# Reading a nanobody's interface with a gamma carbonic anhydrase family protein

The target is a gamma carbonic anhydrase family protein from Chloroflexota, possibly one domain of it.

Target sequence: MPRIADSTLVSETAYVIGDVEIGENSSVWHGAVIRGDLGEGQIGAGMRIGSGTHIEDNAVVHSATAIGNNVVIGHGAVVEAFKVGDNVLIGNNATLMATSEVGNFCVVAAGAVVLPGMRIPDRSFVVGAPAQIKGEVSAEHIEHMRLTRSLMAALAEEYKKDRSPVQRPE

Starting nanobody, with residues counted sequentially along the chain: QVQLVESGGGLVRTGGSLRLSCAASGSTSRIIFWKWYRQAPGLQREWIATILTRRHIKYASSVEGRFTGSRENEETVYLYLNNLEPEDTAVYYCEVFVRDLFQSYWGQGTQVTVSS

A model of the two together, with the target as the first chain:
């Protein structure tokens, strides 16, 4: 039974099920799937997603136990990592495989594949399949990530105001 | 790969107006923001405006009320320069940030010259 803050946008085509909690001012976009159906009371029971976090179209979040604040999960990304910290950008179609961990202020490039058990320290810029740490996230990168979140927040507010249900032909 | 072209600069008298444009081409499908900057001779580059959406535009205090940004479409933005003064003389640049490439791109600039 998901518990989702009232301020968080959830698309009418997103599927959110199980022991899932989502904080304030987040967004879950079209076709995204968030499944908290593996929480049996063991380590990491349930799925906790922070505030100001944006889960884009067709992303899949499953097996994760903690996703922090101010995270962008790009279109079509698959997030099965145990933990994703705060202020992280996960690029389009990136895969964070089960048991992996991503620290704070990281960028996982589009299409990257983070293998099981891989631990990505804070401020890492990560690329490739299999993923490798290419460098450190700079202050300029952090500002660009903040502006990306600001755009997502603005779009979510516009969507809430202008939302028109898709009319299906009868 | 993204290319940016600024245009619309020129010579105008004090009190005049210009419209600058910045057009992007290439792999532009995910531009997060556009920024306008200017650089006067012998000075450091100055931030002028950030355009996120049609309704979310921020300006430097030095130009607020006189300059107006607008987002034409996914590939073009404008900067309307009104009530121009000689101290507005500079090369005006735009920057875009492309999310999928996680990279910023810059144009070559367009010269604005304001005469008394």
């Amino acid at each position: 039974m998901p518990r989702i803050a009232d301020s968080t946008l959830v698309s009418e085509t997103a599927y959110v099920i199980g022991d899932v909690e989502i904080g304030e001012n987040s967004s879950v976009w079209h076709g995204a799937v968030i499944r908290g159906d593996l929480g049996e009371g063991q380590i990491g029971a349930g799925m906790r997603i922070g505030s100001g976090t944006h889960i884009e179209d067709n992303a899949v979040v499953h097996s994760a136990t903690a996703i922090g604040n101010n995270v962008v999960i790009g279109h079509g990304a698959v997030v099965e990592a145990f933990k994703v910290g705060d202020n992280v950008l996960i690029g389009n179609n990136a895969t964070l495989m089960a048991t992996s961990e991503v620290g704070n202020f990281c960028v996982v490039a589009a299409g990257a594949v983070v293998l099981p058990g891989m631990r990505i320290p804070d401020r890492s810029f990560v690329v490739g399949a299999p993923a490798q740490i290419k460098g450190e996230v700079s202050a300029e990168h952090i500002e660009h990530m903040r502006l990306t979140r600001s755009l997502m927040a603005a779009l979510a507010e516009e969507y809430k105001k202008d939302r028109s249900p898709v009319q299906r032909p009868e | 790969q993204v290319q940016l072209v600024e245009s619309g600069g020129g010579l105008v008298r004090t009190g005049g107006s210009l419209r600058l444009s910045c057009a992007a081409s290439g792999s532009t499908s995910r531009i997060i923001f556009w920024k306008w900057y200017r650089q006067a001779p012998g000075l450091q580059r100055e931030w002028i405006a950030t355009i996120l959406t049609r309704r979310h535009i921020k300006y430097a205090s030095s130009v607020e009320g006189r300059f107006t940004g607008s987002r034409e479409n996914e590939e073009t933005v404008y900067l309307y320069l009104n009530n121009l003064e000689p101290e507005d003389t500079a090369v005006y640049y735009c920057e875009v940030f492309v999310r999928d490439l996680f990279q910023s791109y810059w144009g070559q600039g367009t010269q604005v010259t304001v005469s008394s």

Every structure and every binding effect described here is computed, not measured, and may be wrong.

## Around His144 and Glu158

The first design carries the swap Phe33→Tyr in CDR1. In the starting nanobody, Phe33 lies against two residues on a target helix, His144 and Leu147. Predicted affinity is essentially unchanged, so the starting nanobody remains the running best. Tyr33 keeps its contact with Leu147 and now hydrogen-bonds to His144, while the binder's Phe102 also moves against that histidine. The added hydroxyl probably exchanges one kind of contact for another, with little net effect.

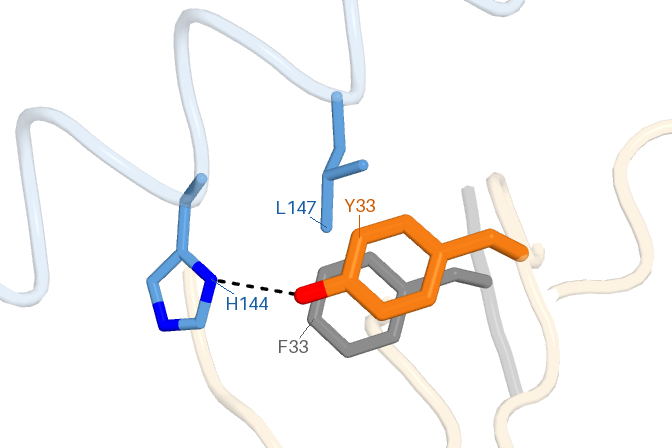
Close-up of Phe33→Tyr, with the old side chain in gray, the new one in orange and the target's His144 and Leu147 in blue. Throughout, dashed lines are the polar contacts of just the one model drawn; the discussion ignores those that don't recur across predictions.

Next comes Ser104→Asp in CDR3. Ser104 makes only slight contact with the target's Glu140 and His144. This design is predicted to bind about as well as the running best, which stays in place. Asp104 hydrogen-bonds to His144 but puts its negative charge near that of Glu140, and the binder's Thr53 now rests against the target's Glu158. The new hydrogen bond and the repulsion between like charges may roughly cancel.

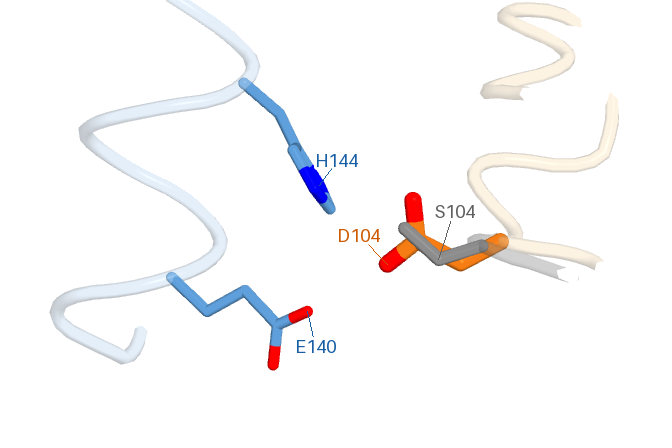
Close-up of Ser104→Asp beside the target's Glu140 and His144.

In CDR2, the swap is Thr53→Asn. Thr53 sits at the edge of the target's Leu151, Ala154 and Glu158, touching each only lightly. Again the predicted binding is level with the running best, and the swap is not carried forward. Asn53 makes equally light contact with Leu151, Leu155 and Glu158. One small polar residue has replaced another, which probably explains why so little changes.

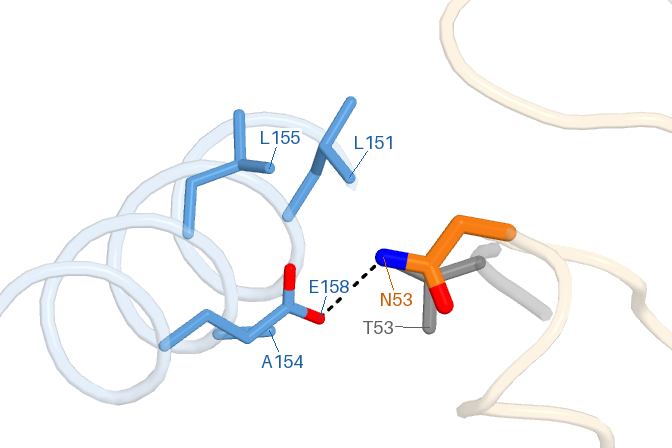
Close-up of Thr53→Asn, with the target's Leu151, Ala154, Leu155 and Glu158.

## CDR1 over the target's helix

Ile32→Asn replaces a greasy CDR1 residue with a polar one. Ile32 rests against Thr148 and Leu151 of the target. The design is a better predicted binder and becomes the running best. Yet Asn32 does no more than graze Leu151, so the side chain has lost contact rather than gained it. The contacts don't explain this improvement.

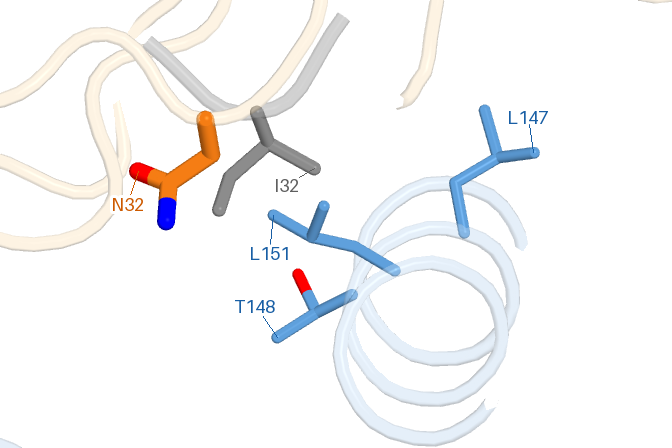
Close-up of Ile32→Asn near the target's Leu147, Thr148 and Leu151.

On top of Asn32 comes Lys35→Arg, also in CDR1. Lys35 has only a faint contact with the target's Leu147. Predicted binding is far stronger, and Arg35 joins Asn32 in the running best. The arginine forms a salt bridge with the target's Glu143 and lies along Leu147. Elsewhere, the binder's Lys58 comes near the target's Arg146, a pairing of like charges. The likely reason for the gain is that the larger arginine pairs its positive charge with Glu143, which the lysine did not do in the model.

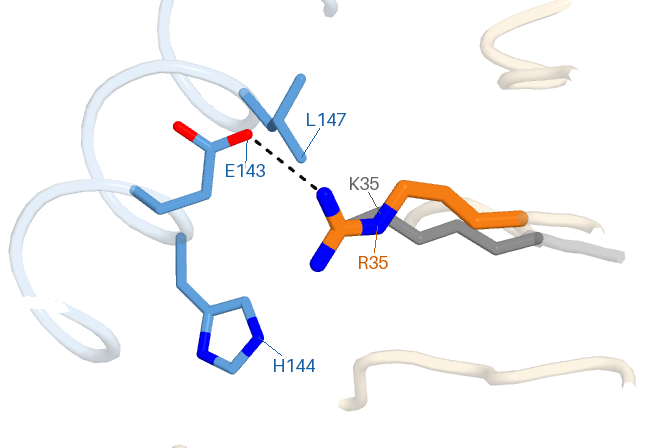
Close-up of Lys35→Arg, with the target's Glu143, His144 and Leu147.

## Phe102 and Leu52

Phe102→Tyr tests a CDR3 residue in mostly greasy surroundings: Phe102 lies against the target's Val107, Phe125, His141 and Met145. This design is a poorer predicted binder, and Phe102 stays. Tyr102 holds on to Val107, Phe125 and His141, adds Leu89 and hydrogen-bonds to the backbone of His141, but loses Met145. The binder's Ser104 also gains a hydrogen bond to His144. The tyrosine's extra polar group probably suits this largely nonpolar site less well, despite its hydrogen bond.

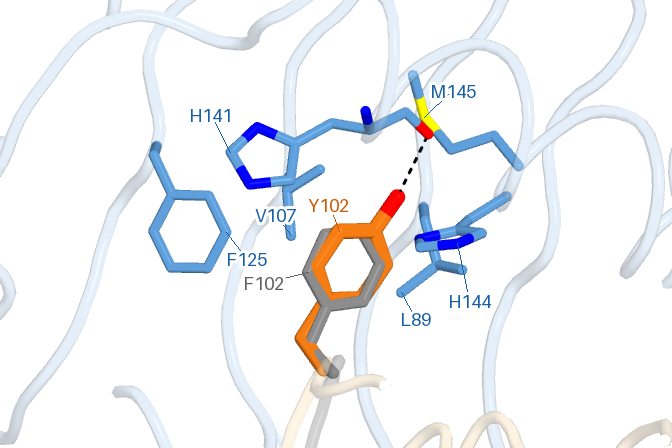
Close-up of Phe102→Tyr among the target's Leu89, Val107, Phe125, His141, His144 and Met145.

Leu52→Gly removes a whole side chain from CDR2. Leu52 sits against Ser150 and Leu151 on the target. Predicted affinity is lower, and the leucine is kept. Gly52 has just a trace of contact with Leu151, and the neighboring Thr53 loses both its hydrogen bond to Glu158 and its packing there. Phe102 picks up His144, and Lys58 moves away from Arg146. The lost nonpolar surface is a likely cause, since glycine has no side chain to replace it.

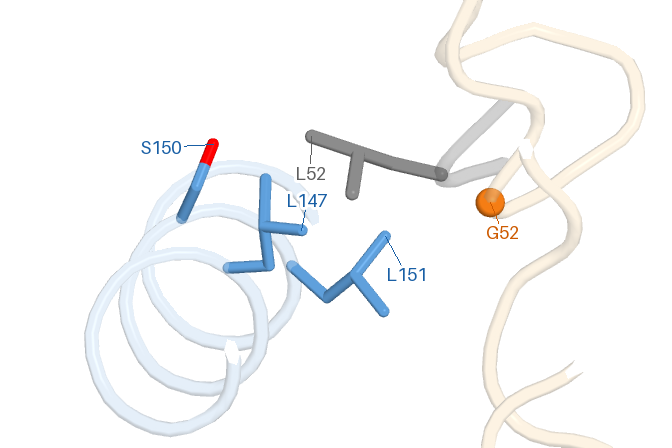
Close-up of Leu52→Gly at the target's Leu147, Ser150 and Leu151.

## Glu56, Asn92 and Glu143

Arg99→Ile alters a CDR3 residue with several roles. Arg99 forms a salt bridge with the target's Glu56, hydrogen-bonds to Asn92 and rests against Leu89. Predicted binding is far weaker, and the running best stands. The model no longer places the isoleucine design on the target with any confidence, so there are no new contacts to interpret. Isoleucine has no charge to pair with Glu56, which probably contributes to the loss.

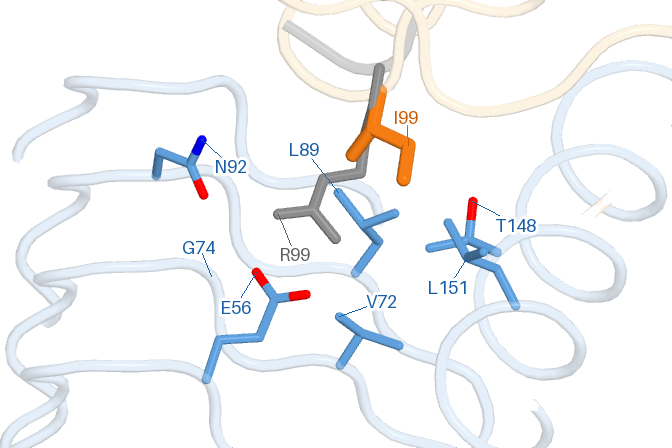
Close-up of Arg99→Ile, with the target's Glu56, Val72, Gly74, Leu89, Asn92, Thr148 and Leu151.

Arg35→Leu returns to CDR1, where Arg35 pairs with Glu143 and lies along Leu147. The design is a poorer predicted binder than the running best, so the arginine remains. Leu35 keeps the contact with Leu147 but cannot form the salt bridge. Around it, Asn32 gains a hydrogen bond to His144 and Phe33 reaches Thr148 and Leu151, while the binder's Glu95 loses its hydrogen bond to His144. Glu95 also moves away from Glu140, as Lys58 does from Arg146, easing two like-charge contacts. Grease alone seems not to make up for the missing charge pair.

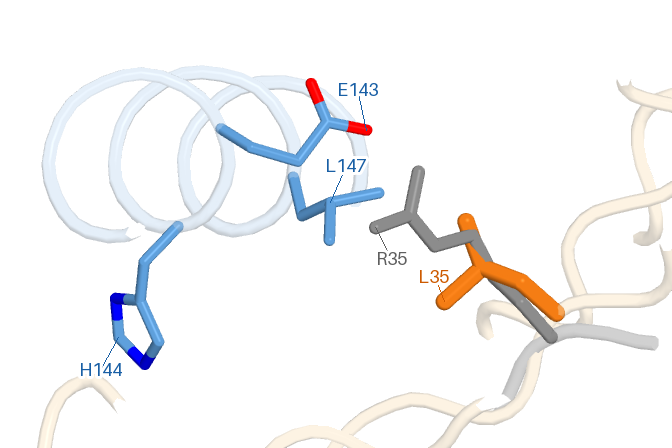
Close-up of Arg35→Leu beside the target's Glu143, His144 and Leu147.

Asp100→Thr changes the CDR3 residue that hydrogen-bonds to the target's Asn92. Predicted affinity is far lower, and Asp100 is retained. Thr100 has no lasting contact with the target. Phe102 gains His144, but Phe33 and Glu95 both lose their contacts with that histidine, and Lys58 leaves Arg146. Threonine is smaller and uncharged, and the lost hydrogen bond to Asn92 is a plausible part of the damage.

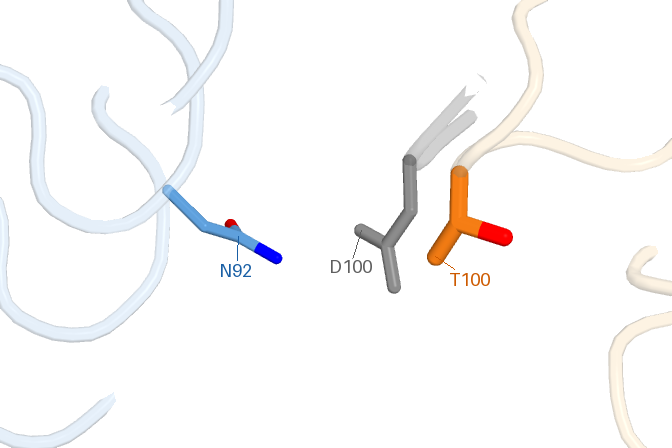
Close-up of Asp100→Thr, with the target's Asn92.

## CDR3 beside His144

Ser104→Lys puts a long, positively charged side chain where Ser104 only skims the target's Glu140 and His144. Predicted binding is far weaker, and the serine stays. Lys104 makes slight contact with Glu143 and forms no salt bridge. Arg35 loses its packing on Leu147, and Glu95 loses its hydrogen bond to His144 as it moves off Glu140. Phe33 gains Leu151, and Arg99 gains packing on His144 plus a hydrogen bond to it from its own backbone. With acidic residues nearby, charge alone would not predict this result; the lysine's size may be what disturbs its neighbors.

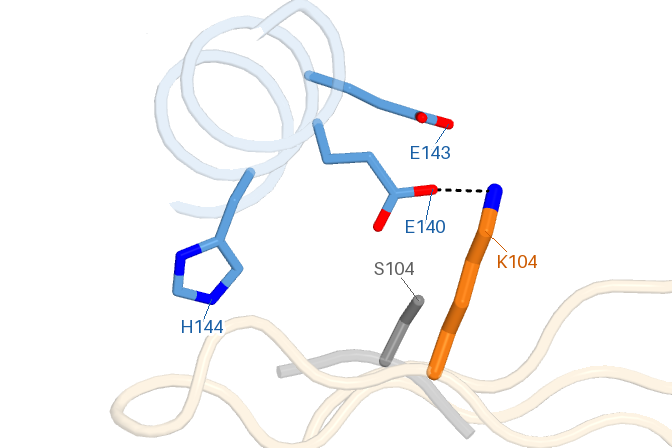
Close-up of Ser104→Lys near the target's Glu140, Glu143 and His144.

Ser104→Asn tries a neutral, modestly larger side chain at the same lightly touching position. Here the predicted binding matches that of the running best, which is left unchanged. Asn104 hydrogen-bonds to Glu140 and rests against His144, and Arg35 also hydrogen-bonds to His144. These extra contacts bring no predicted gain, and the model doesn't show why.

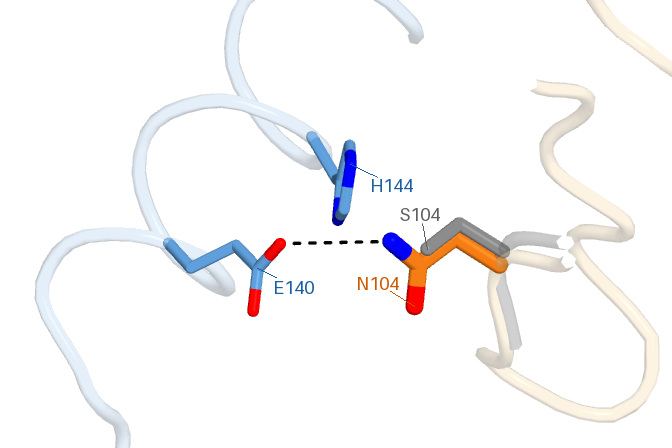
Close-up of Ser104→Asn with the target's Glu140 and His144.

Glu95→Gly strips the side chain from a CDR3 residue that hydrogen-bonds to His144 while sitting close to the like-charged Glu140. The design is a far poorer predicted binder, and Glu95 is kept. Gly95 has no stable contact with the target. Phe102 and Ser104 both pick up His144, but Phe33 loses it, Leu52 loses Leu151, and Lys58 moves off Arg146. Losing the glutamate's hydrogen bond probably costs more than is gained by relieving its repulsion with Glu140.

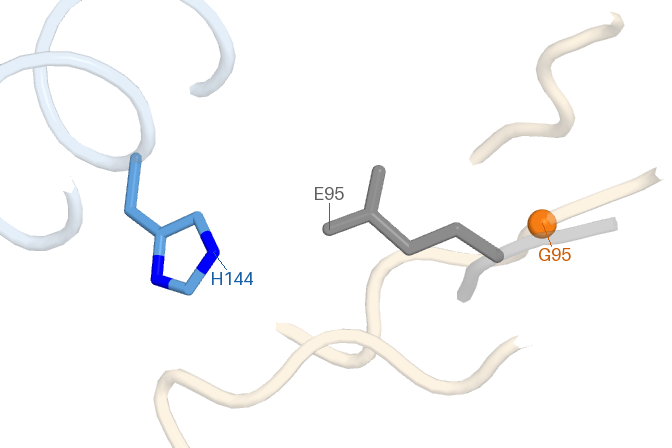
Close-up of Glu95→Gly, with the target's His144.

## Leu147 and Glu140

Phe33→Ile revisits the CDR1 residue that lies against His144 and Leu147. Predicted binding is stronger, and Ile33 joins Asn32 and Arg35 in the running best. Ile33 keeps Leu147 and gives up His144. The binder's Phe97 now meets Leu147 too, Leu52 trades Leu151 for Ala154, and Glu95 and Lys58 each leave a like-charged neighbor, though Arg35 approaches Arg146. A compact, greasy side chain may simply suit Leu147 better than an aromatic ring.

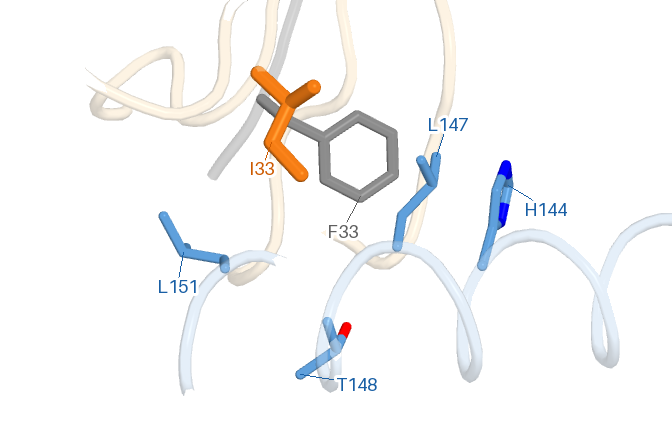
Close-up of Phe33→Ile at the target's His144, Leu147, Thr148 and Leu151.

Ser104→Asp is then tried again, this time alongside Ile33. Ser104 now hydrogen-bonds to His144. The design is a poorer predicted binder than the running best, and the serine stays. Asp104 keeps that hydrogen bond but sits near Glu140, with the same sign of charge. Asn32 and Ile33 gain Leu151, while Phe102 loses Val107. Since serine already supplies the hydrogen bond here, the aspartate may add mainly repulsion, which would fit its neutral showing in the starting nanobody.

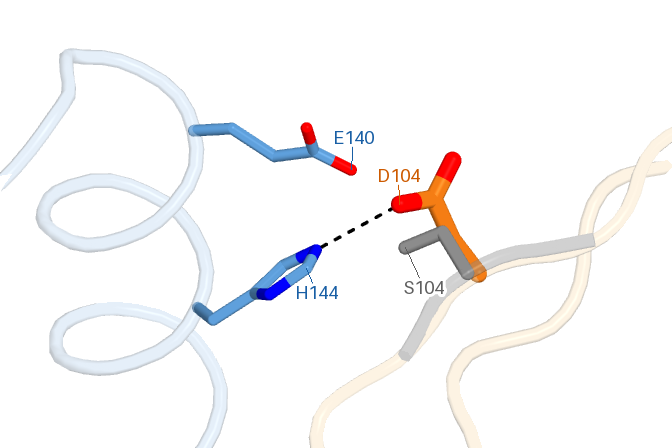
Close-up of Ser104→Asp in the Ile33 background, with the target's Glu140 and His144.

## The assembled interface

The overall best design carries Ile32→Asn, Phe33→Ile and Lys35→Arg, and is a far better predicted binder than the starting nanobody.

Final nanobody: QVQLVESGGGLVRTGGSLRLSCAASGSTSRINIWRWYRQAPGLQREWIATILTRRHIKYASSVEGRFTGSRENEETVYLYLNNLEPEDTAVYYCEVFVRDLFQSYWGQGTQVTVSS

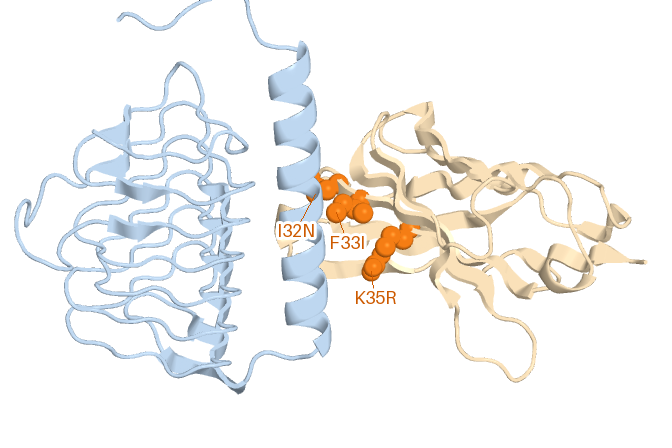
The whole final complex, with the target in pale blue, the binder in pale orange and the side chains that differ from the start as orange spheres.

## What this target wants from a binder

The predictions favor a CDR1 that meets the target's helix with arginine at position 35, to pair with Glu143 and cover Leu147. Lysine and leucine both do worse there. At position 33, a compact greasy residue is preferred over phenylalanine or tyrosine. Asparagine beats isoleucine at position 32, for reasons the contacts leave open.

In CDR3, the predictions favor keeping Arg99 for Glu56, Asp100 for Asn92 and Glu95 near His144, though each was tested against only one replacement. Position 102 wants phenylalanine's nonpolar ring rather than tyrosine. Position 104 is best left small and neutral: asparagine is tolerated, lysine is strongly disfavored, and aspartate ranges from neutral to harmful depending on its surroundings.

In CDR2, a greasy side chain at position 52 is favored over none, while position 53 accepts either threonine or asparagine. Arg55, which pairs with Glu158 and Asp162, and His56, which meets Ala154 and Glu158, also contribute contacts, as does Phe97 in CDR3, but none of these was varied. Above all, the predictions advise against removing a charged or hydrogen-bonding side chain that already has a partner, and against adding negative charge beside Glu140.